Engineer: The target is a PfkB family carbohydrate kinase from Bacillales, and the binder is a nanobody.
Target sequence: MTVIFDPNLRRKLWTEDKARRILTEQSGLADIVLPGVAEGEFLFGTSDIKEIGQSFLGLGANLAIVKLGAKGAHYFSGSENARVPGFKVERVIDPIGAGDAFAAGFITGLIENLPLKDAVVRANGFGAMVTLVKGDVEGLPERMELEQFIGQASFEDVQR
Starting nanobody sequence: QVQLVESGGGLVQPGGSLRLSCAASGFTFGNGLYGWYRQAPGKQRELVARFIIGYGTDYADSVKGRFTISGDNAKNTVYLQMNSLKPEDTAVYYCNALAAITGDGYTIKEYWGQGTQVTVSS

Backbone model:
């Protein structure tokens, strides 16, 4: 079972000390972490993307994919790291759900056994696409469970 | 060159059914965001059904329980099954898709079909 954690800093819901403890613990338990730069800055005190990625690996993750918003993402593993360019969007209509769409794109890429870089390209694309439509992503169906991702269930469930 | 081509529209009596198809050439539906919109005379184009991979489907309230969006990746085609049709479903139905183009420049493009007419009338 692969554990994927997307830390999301919600300062208005948590004290800084509690948020730091929870995000650090959850990042150390995950196989794959999908942080933004803000979460890296909050946890590690740096905006250097390489330092952020390496710090998440130091917490125990096997793969850290640092989301860079419009600039794409930068992934870090024990064997490689690379910057993956973001997709150009003329105007963001609704930024809500971009992070969740990124995660969905990445997970589907892993299910399809895409090379890591290609899975991140898809994730960037889905994140960008969702910003171009009006919608309440919070009203969407439950996200695909990770156990289905590891191959115990069919992805075809989303088609009727 | 990307094209979306709708088919399956027509004239049907209230309570009837139609299945719309949207075939793509020049790109692949299977990993993205696609849907069906409709526009009745004198009205704004409105969302009917939308698929977002990893999340599932989103339907307009007026069609929930009657319409079903689906896809067939092998045929590179998406469908809209329309059951229990009503006169207010009369409209031109459009296929829509977003595609991530990874060539030089990394861009998102939106594509529309030319539409297929659905008329529900006694």
């Amino acid at each position: 079972m692969t554990v994927i954690f997307d830390p999301n800093l919600r300062r208005k819901l948590w004290t800084e000390d509690k948020a730091r403890r929870i995000l650090t613990e959850q990042s150390g338990l995950a196989d794959i972490v999908l942080p933004g730069v803000a979460e890296g800055e909050f946890l590690f005190g740096t905006s250097d993307i390489k330092e952020i990625g390496q710090s998440f690996l130091g917490l125990g993750a096997n793969l850290a994919i640092v989301k860079l918003g419009a600039k794409g993402a930068h992934y870090f593993s024990g064997s490689e790291n690379a910057r993956v360019p973001g997709f150009k969007v003329e105007r963001v209509i609704d930024p809500i759900g971009a992070g969740d769409a990124f995660a969905a794109g990445f997970i589907t890429g892993l299910i399809e056994n895409l090379p890591l870089k290609d899975a991140v390209v898809r994730a960037n694309g889905f994140g960008a696409m969702v910003t171009l439509v009006k919608g309440d992503v919070e009203g969407l169906p439950e996200r695909m469970e990770l156990e289905q991702f590891i191959g115990q269930a069919s992805f075809e469930d989303v088609q009727r | 060159q990307v094209q979306l081509v709708e088919s399956g529209g027509g004239l049907v009596q209230p309570g009837g059914s139609l299945r719309l198809s949207c075939a793509a050439s020049g790109f692949t539906f299977g990993n993205g965001l696609y849907g069906w919109y409709r526009q009745a005379p004198g009205k704004q184009r409105e969302l009917v059904a939308r698929f977002i991979i990893g999340y599932g489907t989103d339907y307009a309230d007026s069609v929930k329980g009657r319409f079903t969006i689906s896809g067939d990746n092998a045929k590179n085609t998406v469908y809209l099954q329309m059951n229990s049709l009503k006169p207010e479903d009369t409209a031109v139905y459009y296929c829509n898709a977003l595609a991530a183009i990874t060539g030089d420049g990394y861009t998102i493009k939106e594509y529309w079909g030319q539409g297929t007419q659905v008329t529900v009338s006694s």
Everything said here about structure or binding is computed, and no laboratory measurement of binding stands behind any of it.

Engineer: Counting residues sequentially along each chain, the first mutation is Tyr106→Arg in CDR3. What does the tyrosine do beforehand?

Analyst: Tyr106 lies against the target's Pro85, Phe87 and Val121, and its backbone hydrogen-bonds with the backbone of the target's Lys88. The variant ranks far lower than the starting design, which stays the best design so far. With arginine there, the model finds no binding pose it can trust, so there are no new contacts to read. A likely reason is that a flexible, charged chain replaces tyrosine's aromatic ring and hydroxyl.

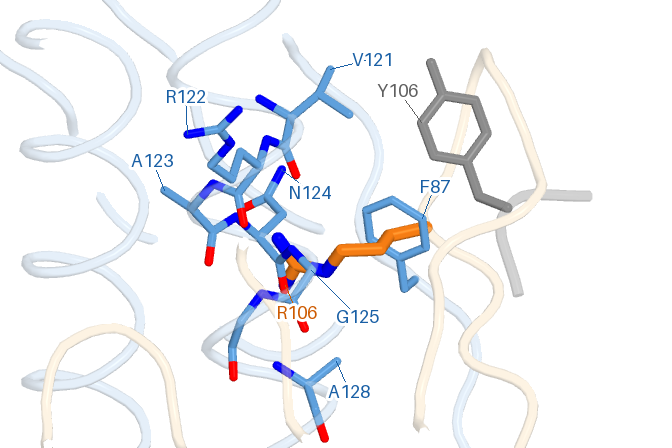
Close-up of Tyr106→Arg laid onto the earlier pose, with the old side chain in gray, the new one in orange and target residues including Phe87, Val121 and Phe126 in blue. Each close-up shows one of several predicted models, with close polar atoms joined by dashes; a bond that most other predictions lack is treated as absent in the text.

Engineer: Next is Ala99→Pro, also in CDR3. Ala99 only grazes the target's Met129, so does this position matter?

Analyst: The predicted effect is strongly negative, and the starting design is kept. No dependable pose emerges for the variant. Since alanine makes so little contact, the loss probably comes from the loop itself: proline restricts the backbone and may prevent the shape CDR3 needs.

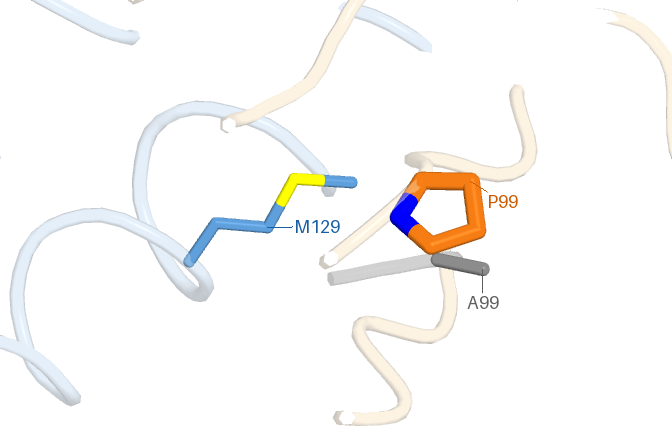
Close-up of Ala99→Pro laid onto the earlier pose, with the target's Met129.

Engineer: Moving to CDR1, the mutation is Asn31→Glu. The asparagine rests on the target's Phe126, on a helix. What happens with an acid there?

Analyst: The variant is predicted to destabilize the complex severely, so the best design so far is unchanged. The glutamate has no reliable modelled position at the interface. One possible cost is placing a full negative charge where a neutral side chain had met an aromatic ring, though the contacts cannot confirm it.

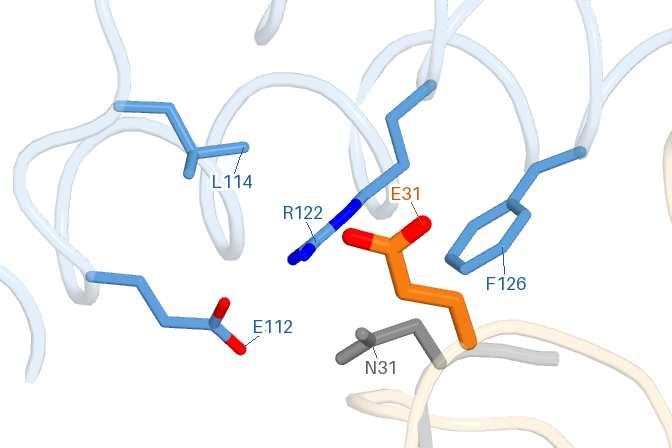
Close-up of Asn31→Glu laid onto the earlier pose, with the target's Glu112, Arg122 and Phe126.

Engineer: Now two mutations together, Leu33→Val/Ala99→Pro. Leu33, in CDR1, sits against the target's Val133, and Ala99 still just brushes Met129.

Analyst: This pair underperforms in silico by a large margin, and the starting design carries on. Again the model commits to no pose. The proline fared just as badly alone, so it may account for the result here too. What the shorter valine does by itself remains unknown.

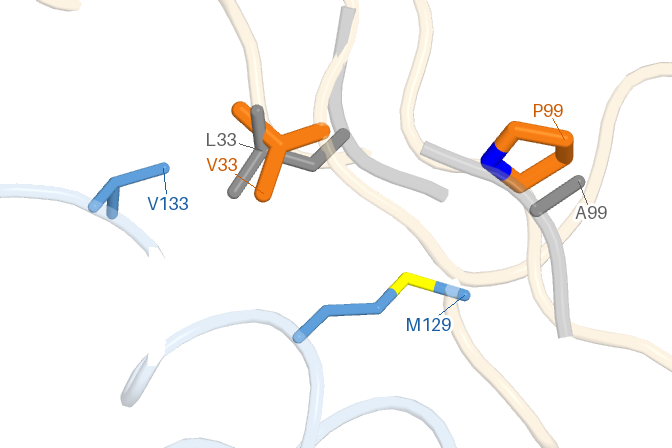
Close-up of Leu33→Val/Ala99→Pro laid onto the earlier pose, with the target's Met129 and Val133.

Engineer: The next mutation is Leu98→Phe in CDR3. Leu98 touches the target's Met129, so both old and new side chains are hydrophobic.

Analyst: Even so, the variant ranks far lower, and the best design so far remains the starting one. The predicted binding mode is lost rather than adjusted. Phenylalanine is bulkier and more rigid than leucine, so a poor fit in this space is a reasonable inference.

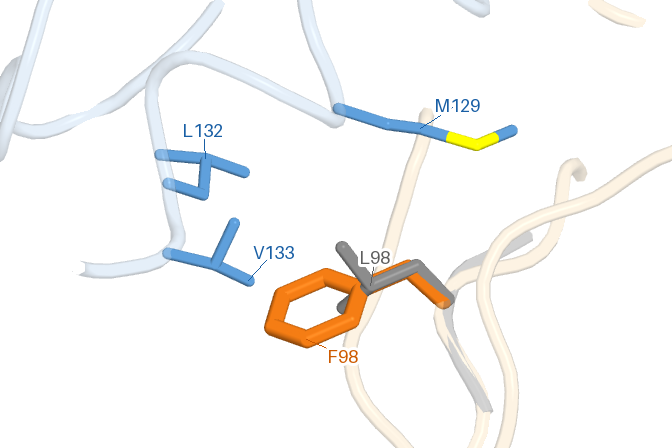
Close-up of Leu98→Phe laid onto the earlier pose, with the target's Met129, Leu132 and Val133.

Engineer: What about Ala100→Leu? The alanine, in CDR3, meets only the target's Phe87.

Analyst: The predicted effect is positive, and this variant becomes the best design so far. Leu100 reaches Phe87, Gly125 and Met129, and the whole pose shifts. Arg50 now lies against Val133, Ile52 against Phe126, and Tyr55 adds Ala104, while Ile53 gives up Phe126 and Leu98 gives up Met129. The larger hydrophobic side chain probably helps by covering more of the target's nonpolar surface.

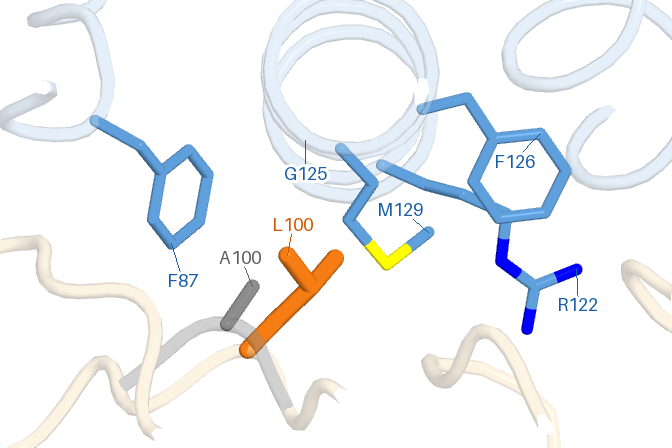
Close-up of Ala100→Leu, with the target's Phe87, Gly125, Phe126 and Met129.

Engineer: With Leu100 in place, Tyr106→Lys returns to an earlier position. The tyrosine still contacts Pro85, Phe87 and Val121 and keeps its backbone pairing with Lys88.

Analyst: The variant ranks far lower, so the Leu100 design is retained. No convincing pose survives. As with arginine, the tyrosine's ring and hydroxyl are exchanged for a flexible positive chain, which likely suits this largely nonpolar patch poorly.

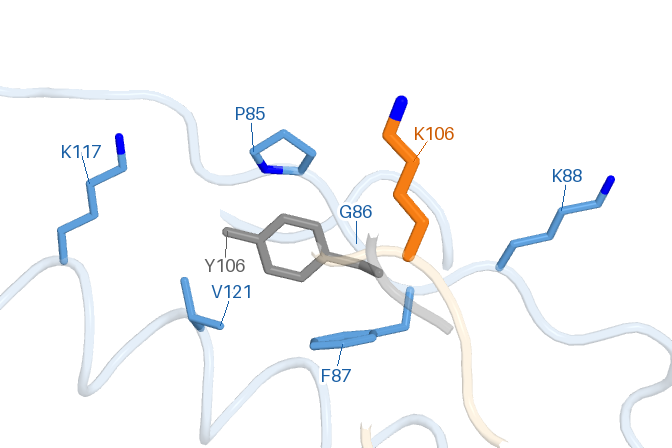
Close-up of Tyr106→Lys, with the target's Pro85, Phe87, Lys88 and Val121.

Engineer: Now Leu33→Arg. After the shift in pose, Leu33 touches the target's Met129. Does a large positive side chain fit?

Analyst: It makes no clear difference: the variant ranks about level with the best design so far, which is not replaced. Arg33's side chain hydrogen-bonds to the backbone of Met129 and Leu132, the pose moves again, and Leu98 regains Met129. The new polar contacts may roughly offset the lost hydrophobic one.

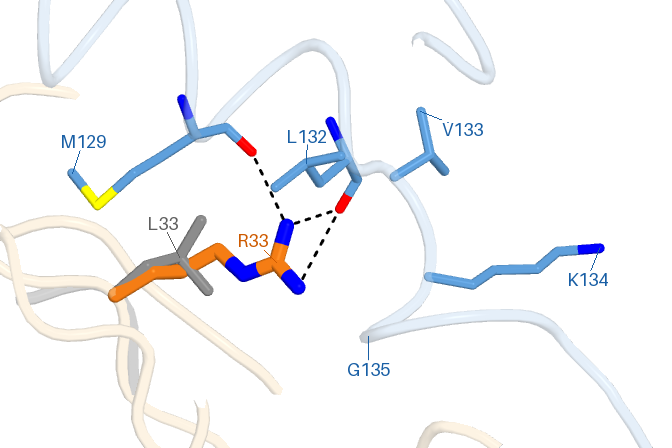
Close-up of Leu33→Arg with the old binder laid onto the new pose, showing the target's Met129, Leu132 and Val133.

Engineer: Tyr106→Phe is a much subtler mutation. It keeps the aromatic ring that faces Pro85, Phe87 and Val121 and removes only the hydroxyl.

Analyst: Subtle or not, it is predicted to destabilize the complex strongly, and the Leu100 design stays in front. The model offers no trustworthy pose. The ring alone therefore seems insufficient, and the hydroxyl may matter too, although the listed contacts show no side-chain hydrogen bond that would explain why.

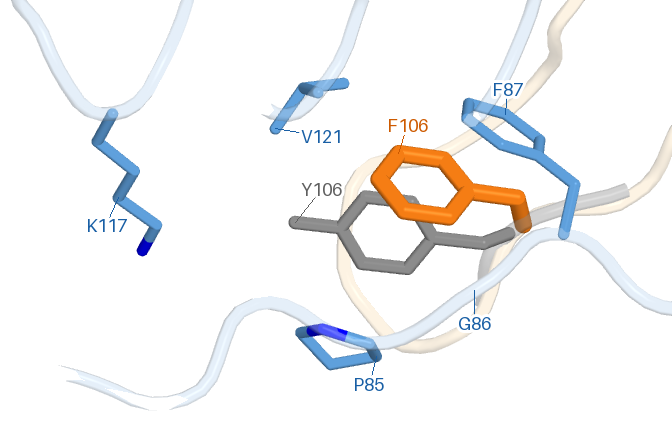
Close-up of Tyr106→Phe laid onto the earlier pose, with the target's Pro85, Phe87, Lys117 and Val121.

Engineer: Further along CDR3 comes Ile108→Phe. The isoleucine nestles among the target's Phe87, Ala128, Met129 and Leu132.

Analyst: The variant underperforms in silico, again by a wide margin, and is not carried forward. Its placement on the target cannot be modelled with confidence. Ile108 already touches four residues, so the bulkier aromatic ring may simply be too big for the space.

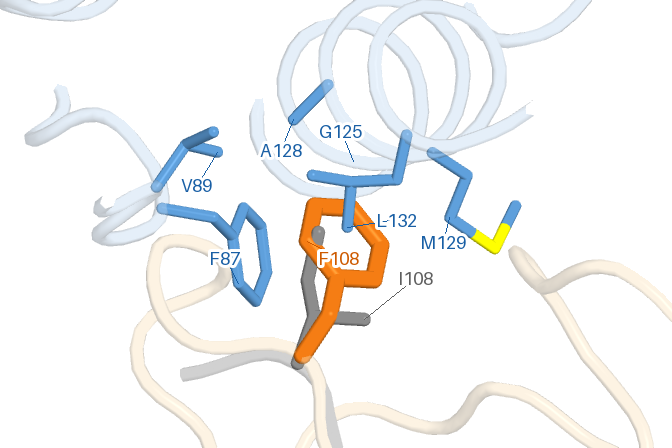
Close-up of Ile108→Phe laid onto the earlier pose, with the target's Phe87, Ala128, Met129 and Leu132.

Engineer: Two acids enter CDR1 next: Gly30→Glu/Leu33→Glu. Gly30 lightly touches Arg122 and Phe126, and Leu33 contacts Met129.

Analyst: The predicted effect is strongly negative, and the best design so far does not change. No pose holds up for the pair. Adding two negative charges near a nonpolar surface that also has acidic neighbors, such as Asp136, is a plausible problem. The two mutations came together, so neither can be blamed individually.

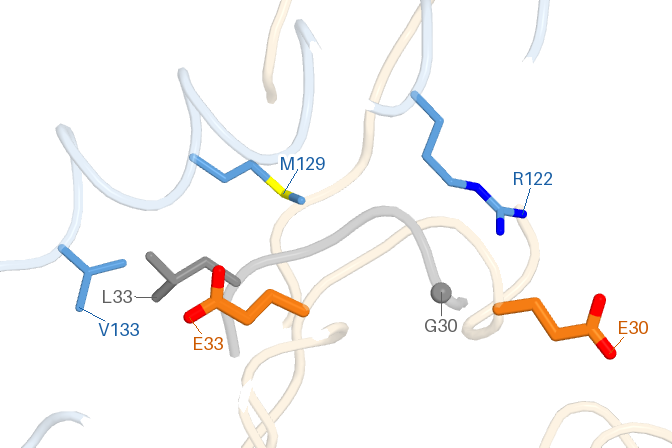
Close-up of Gly30→Glu/Leu33→Glu, with the target's Arg122, Met129 and Val133.

Engineer: Leu100→Gln tests the residue introduced earlier. The leucine covers Phe87, Gly125 and Met129. Would a polar side chain of similar length do?

Analyst: Not according to the model, which ranks the variant far lower and gives it no clear pose. Leu100 stays. The likely reason is polarity: glutamine's amide is a poor match for the nonpolar side chains of Phe87 and Met129.

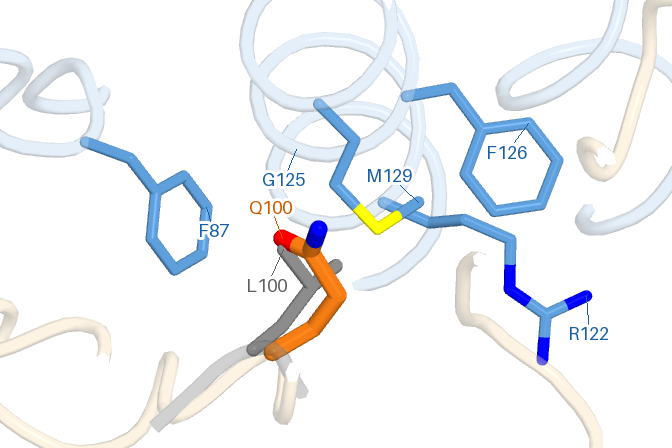
Close-up of Leu100→Gln laid onto the earlier pose, with the target's Phe87, Gly125 and Met129.

Engineer: In CDR2, the mutation is Asp58→His. The aspartate sits at the edge, with slight contact to Lys134, Asp136 and Glu138.

Analyst: This variant ranks higher and becomes the best design so far. His58 makes only a light contact with Asp136, while Gly30's backbone gains a hydrogen bond to Arg122. Removing a negative charge beside Asp136 and Glu138 probably eases repulsion, even though contact with Lys134 is given up.

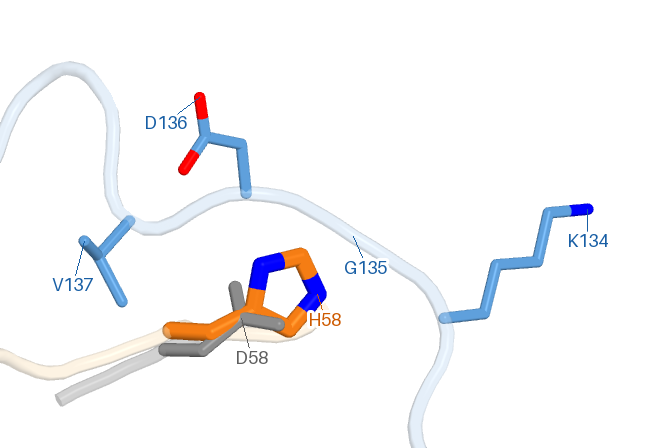
Close-up of Asp58→His, with the target's Lys134, Asp136 and Val137.

Engineer: Next, Gly30→Gln/Ile52→Leu. Gly30 has that backbone hydrogen bond to Arg122, and Ile52, in CDR2, lies against Phe126.

Analyst: The pair outperforms the previous best in silico and is carried forward. Gln30 now rests against Glu112, and Leu52 keeps Phe126. Elsewhere, Ile53 also reaches Phe126, and His58 settles more fully against Asp136. The added contacts may explain the gain, but how it divides between the two mutations is unknown.

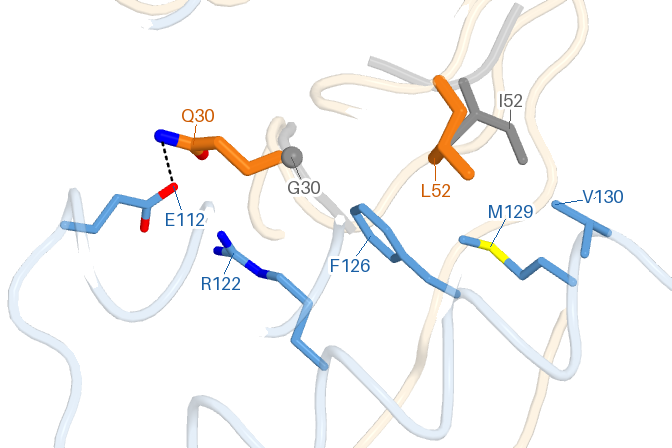
Close-up of Gly30→Gln/Ile52→Leu, with the target's Glu112, Arg122 and Phe126.

Engineer: Leu33→Lys tries a positive charge again, now in the improved background. Leu33 touches Met129 and Val133 here.

Analyst: The variant ranks lower, so Leu33 is kept. Lys33 still touches Met129 and forms a salt bridge with Asp136. Around it, Arg50 swaps Val133 for Asp136, His58 moves from Asp136 to Glu138, and Tyr106 loses Val121. The new charge pairing seemingly does not repay the hydrophobic contact given up.

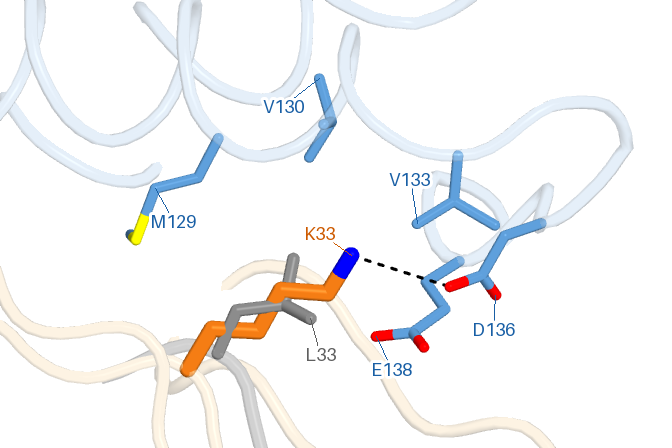
Close-up of Leu33→Lys, with the target's Met129, Val133, Asp136 and Glu138.

Engineer: What does Gln30→Ser do? The glutamine lies against Glu112, and serine is much shorter.

Analyst: The predicted effect is neutral, and the best design so far keeps its glutamine. Ser30 hydrogen-bonds to Glu112, while His58 loses its contact with Asp136. A small polar side chain can apparently still satisfy Glu112, which may balance the loss.

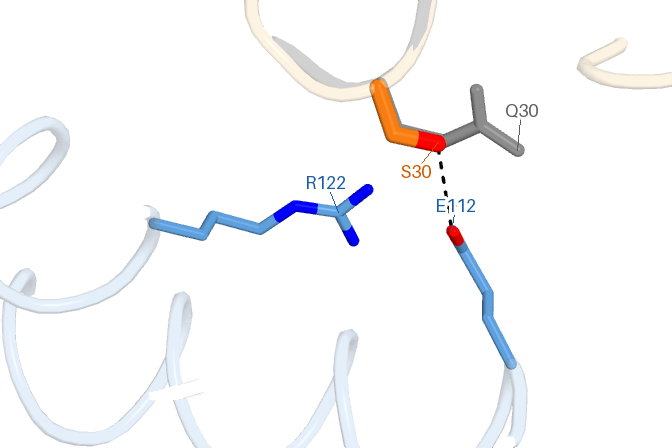
Close-up of Gln30→Ser, with the target's Glu112 and Arg122.

Engineer: Another pair: Arg50→Leu/Leu98→Ile. Arg50, in CDR2, contacts Val133, and Leu98 contacts Leu132.

Analyst: The variant ranks far lower and is set aside. Curiously, Leu50 still touches Val133, and Ile98 touches both Met129 and Leu132. His58 loses Asp136 and Tyr106 loses Gly86, which hardly seems enough to explain so large a drop. Losing arginine's positive charge near acidic Asp136 may contribute, but the pair does not separate the two effects.

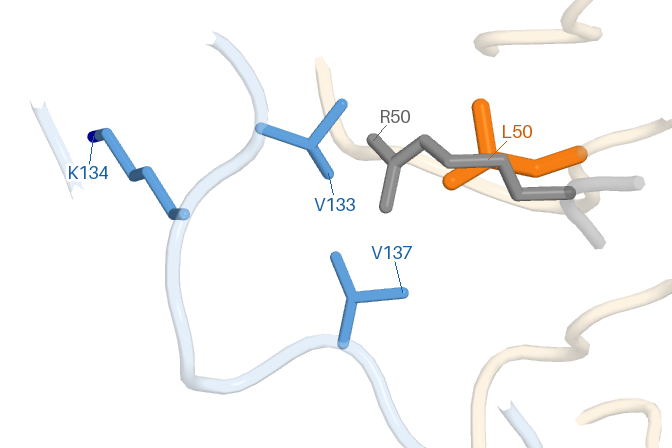
Close-up of Arg50→Leu, from the Arg50→Leu/Leu98→Ile variant, with the target's Val133, Lys134 and Val137.

Engineer: Then Arg50→Thr, on its own. The arginine's contact is still Val133.

Analyst: It too is predicted to destabilize the complex greatly, with no believable pose, so Arg50 remains. Threonine is shorter and uncharged, and losing arginine's reach, its charge or both could be responsible.

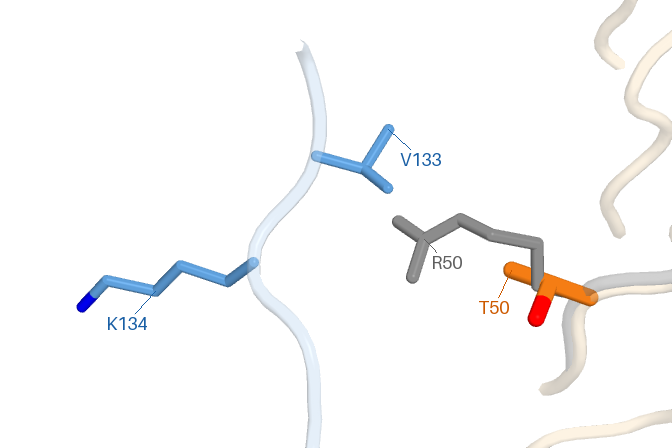
Close-up of Arg50→Thr laid onto the earlier pose, with the target's Val133 and Lys134.

Engineer: Which design finishes as the overall best?

Analyst: The one carrying Gly30→Gln/Ile52→Leu on top of Ala100→Leu and Asp58→His. It is predicted to rank far higher than the starting design, with a confidently modelled interface.
Final nanobody sequence: QVQLVESGGGLVQPGGSLRLSCAASGFTFQNGLYGWYRQAPGKQRELVARFLIGYGTHYADSVKGRFTISGDNAKNTVYLQMNSLKPEDTAVYYCNALALITGDGYTIKEYWGQGTQVTVSS

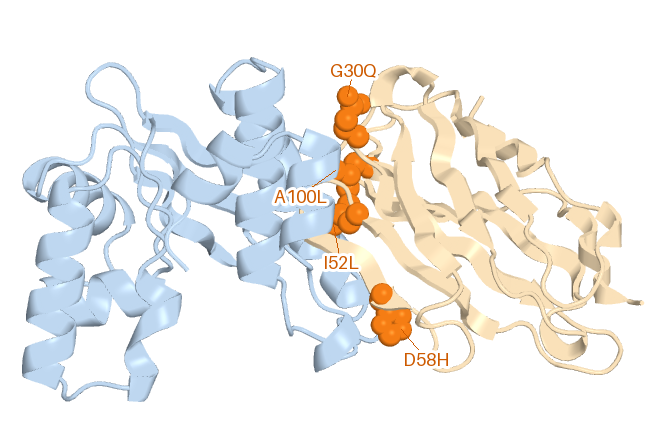
The whole final complex, with the target in pale blue, the binder in pale orange and the side chains that differ from the start as orange spheres.

Engineer: What, then, does this target want from a binder?

Analyst: The predictions favor a hydrophobic core built by CDR3. Position 106 calls for tyrosine, against Pro85, Gly86, Phe87 and Val121; arginine, lysine and even phenylalanine all fare far worse. Position 100 favors leucine over alanine, and glutamine is a poor choice. Ile108 fills its site among Phe87, Ala128, Met129 and Leu132, where phenylalanine does badly. Leu98 is also best kept: phenylalanine fails there, while isoleucine was seen only alongside a change at Arg50. Proline at 99 is best avoided.

Engineer: And the other two loops?

Analyst: In CDR2, arginine at 50 is favored; threonine alone does far worse, and leucine does too, though in a pair. Leu52 and Ile53 supply nonpolar contact to Phe126, and Tyr55 covers Ala101, Ala104, Val130 and Leu140. At 58, histidine is preferred to aspartate beside Asp136. In CDR1, leucine suits position 33, next to Met129 and Val133; arginine was neutral in an earlier background, lysine was worse in a later one, and valine and glutamate were never isolated. Position 30 accepts glutamine or serine near Glu112, and Asn31, which hydrogen-bonds to Arg122 in the final model, should not become glutamate. Overall, the predictions favor well-fitted nonpolar side chains at the center, arginine at 50, and no added acids in CDR1.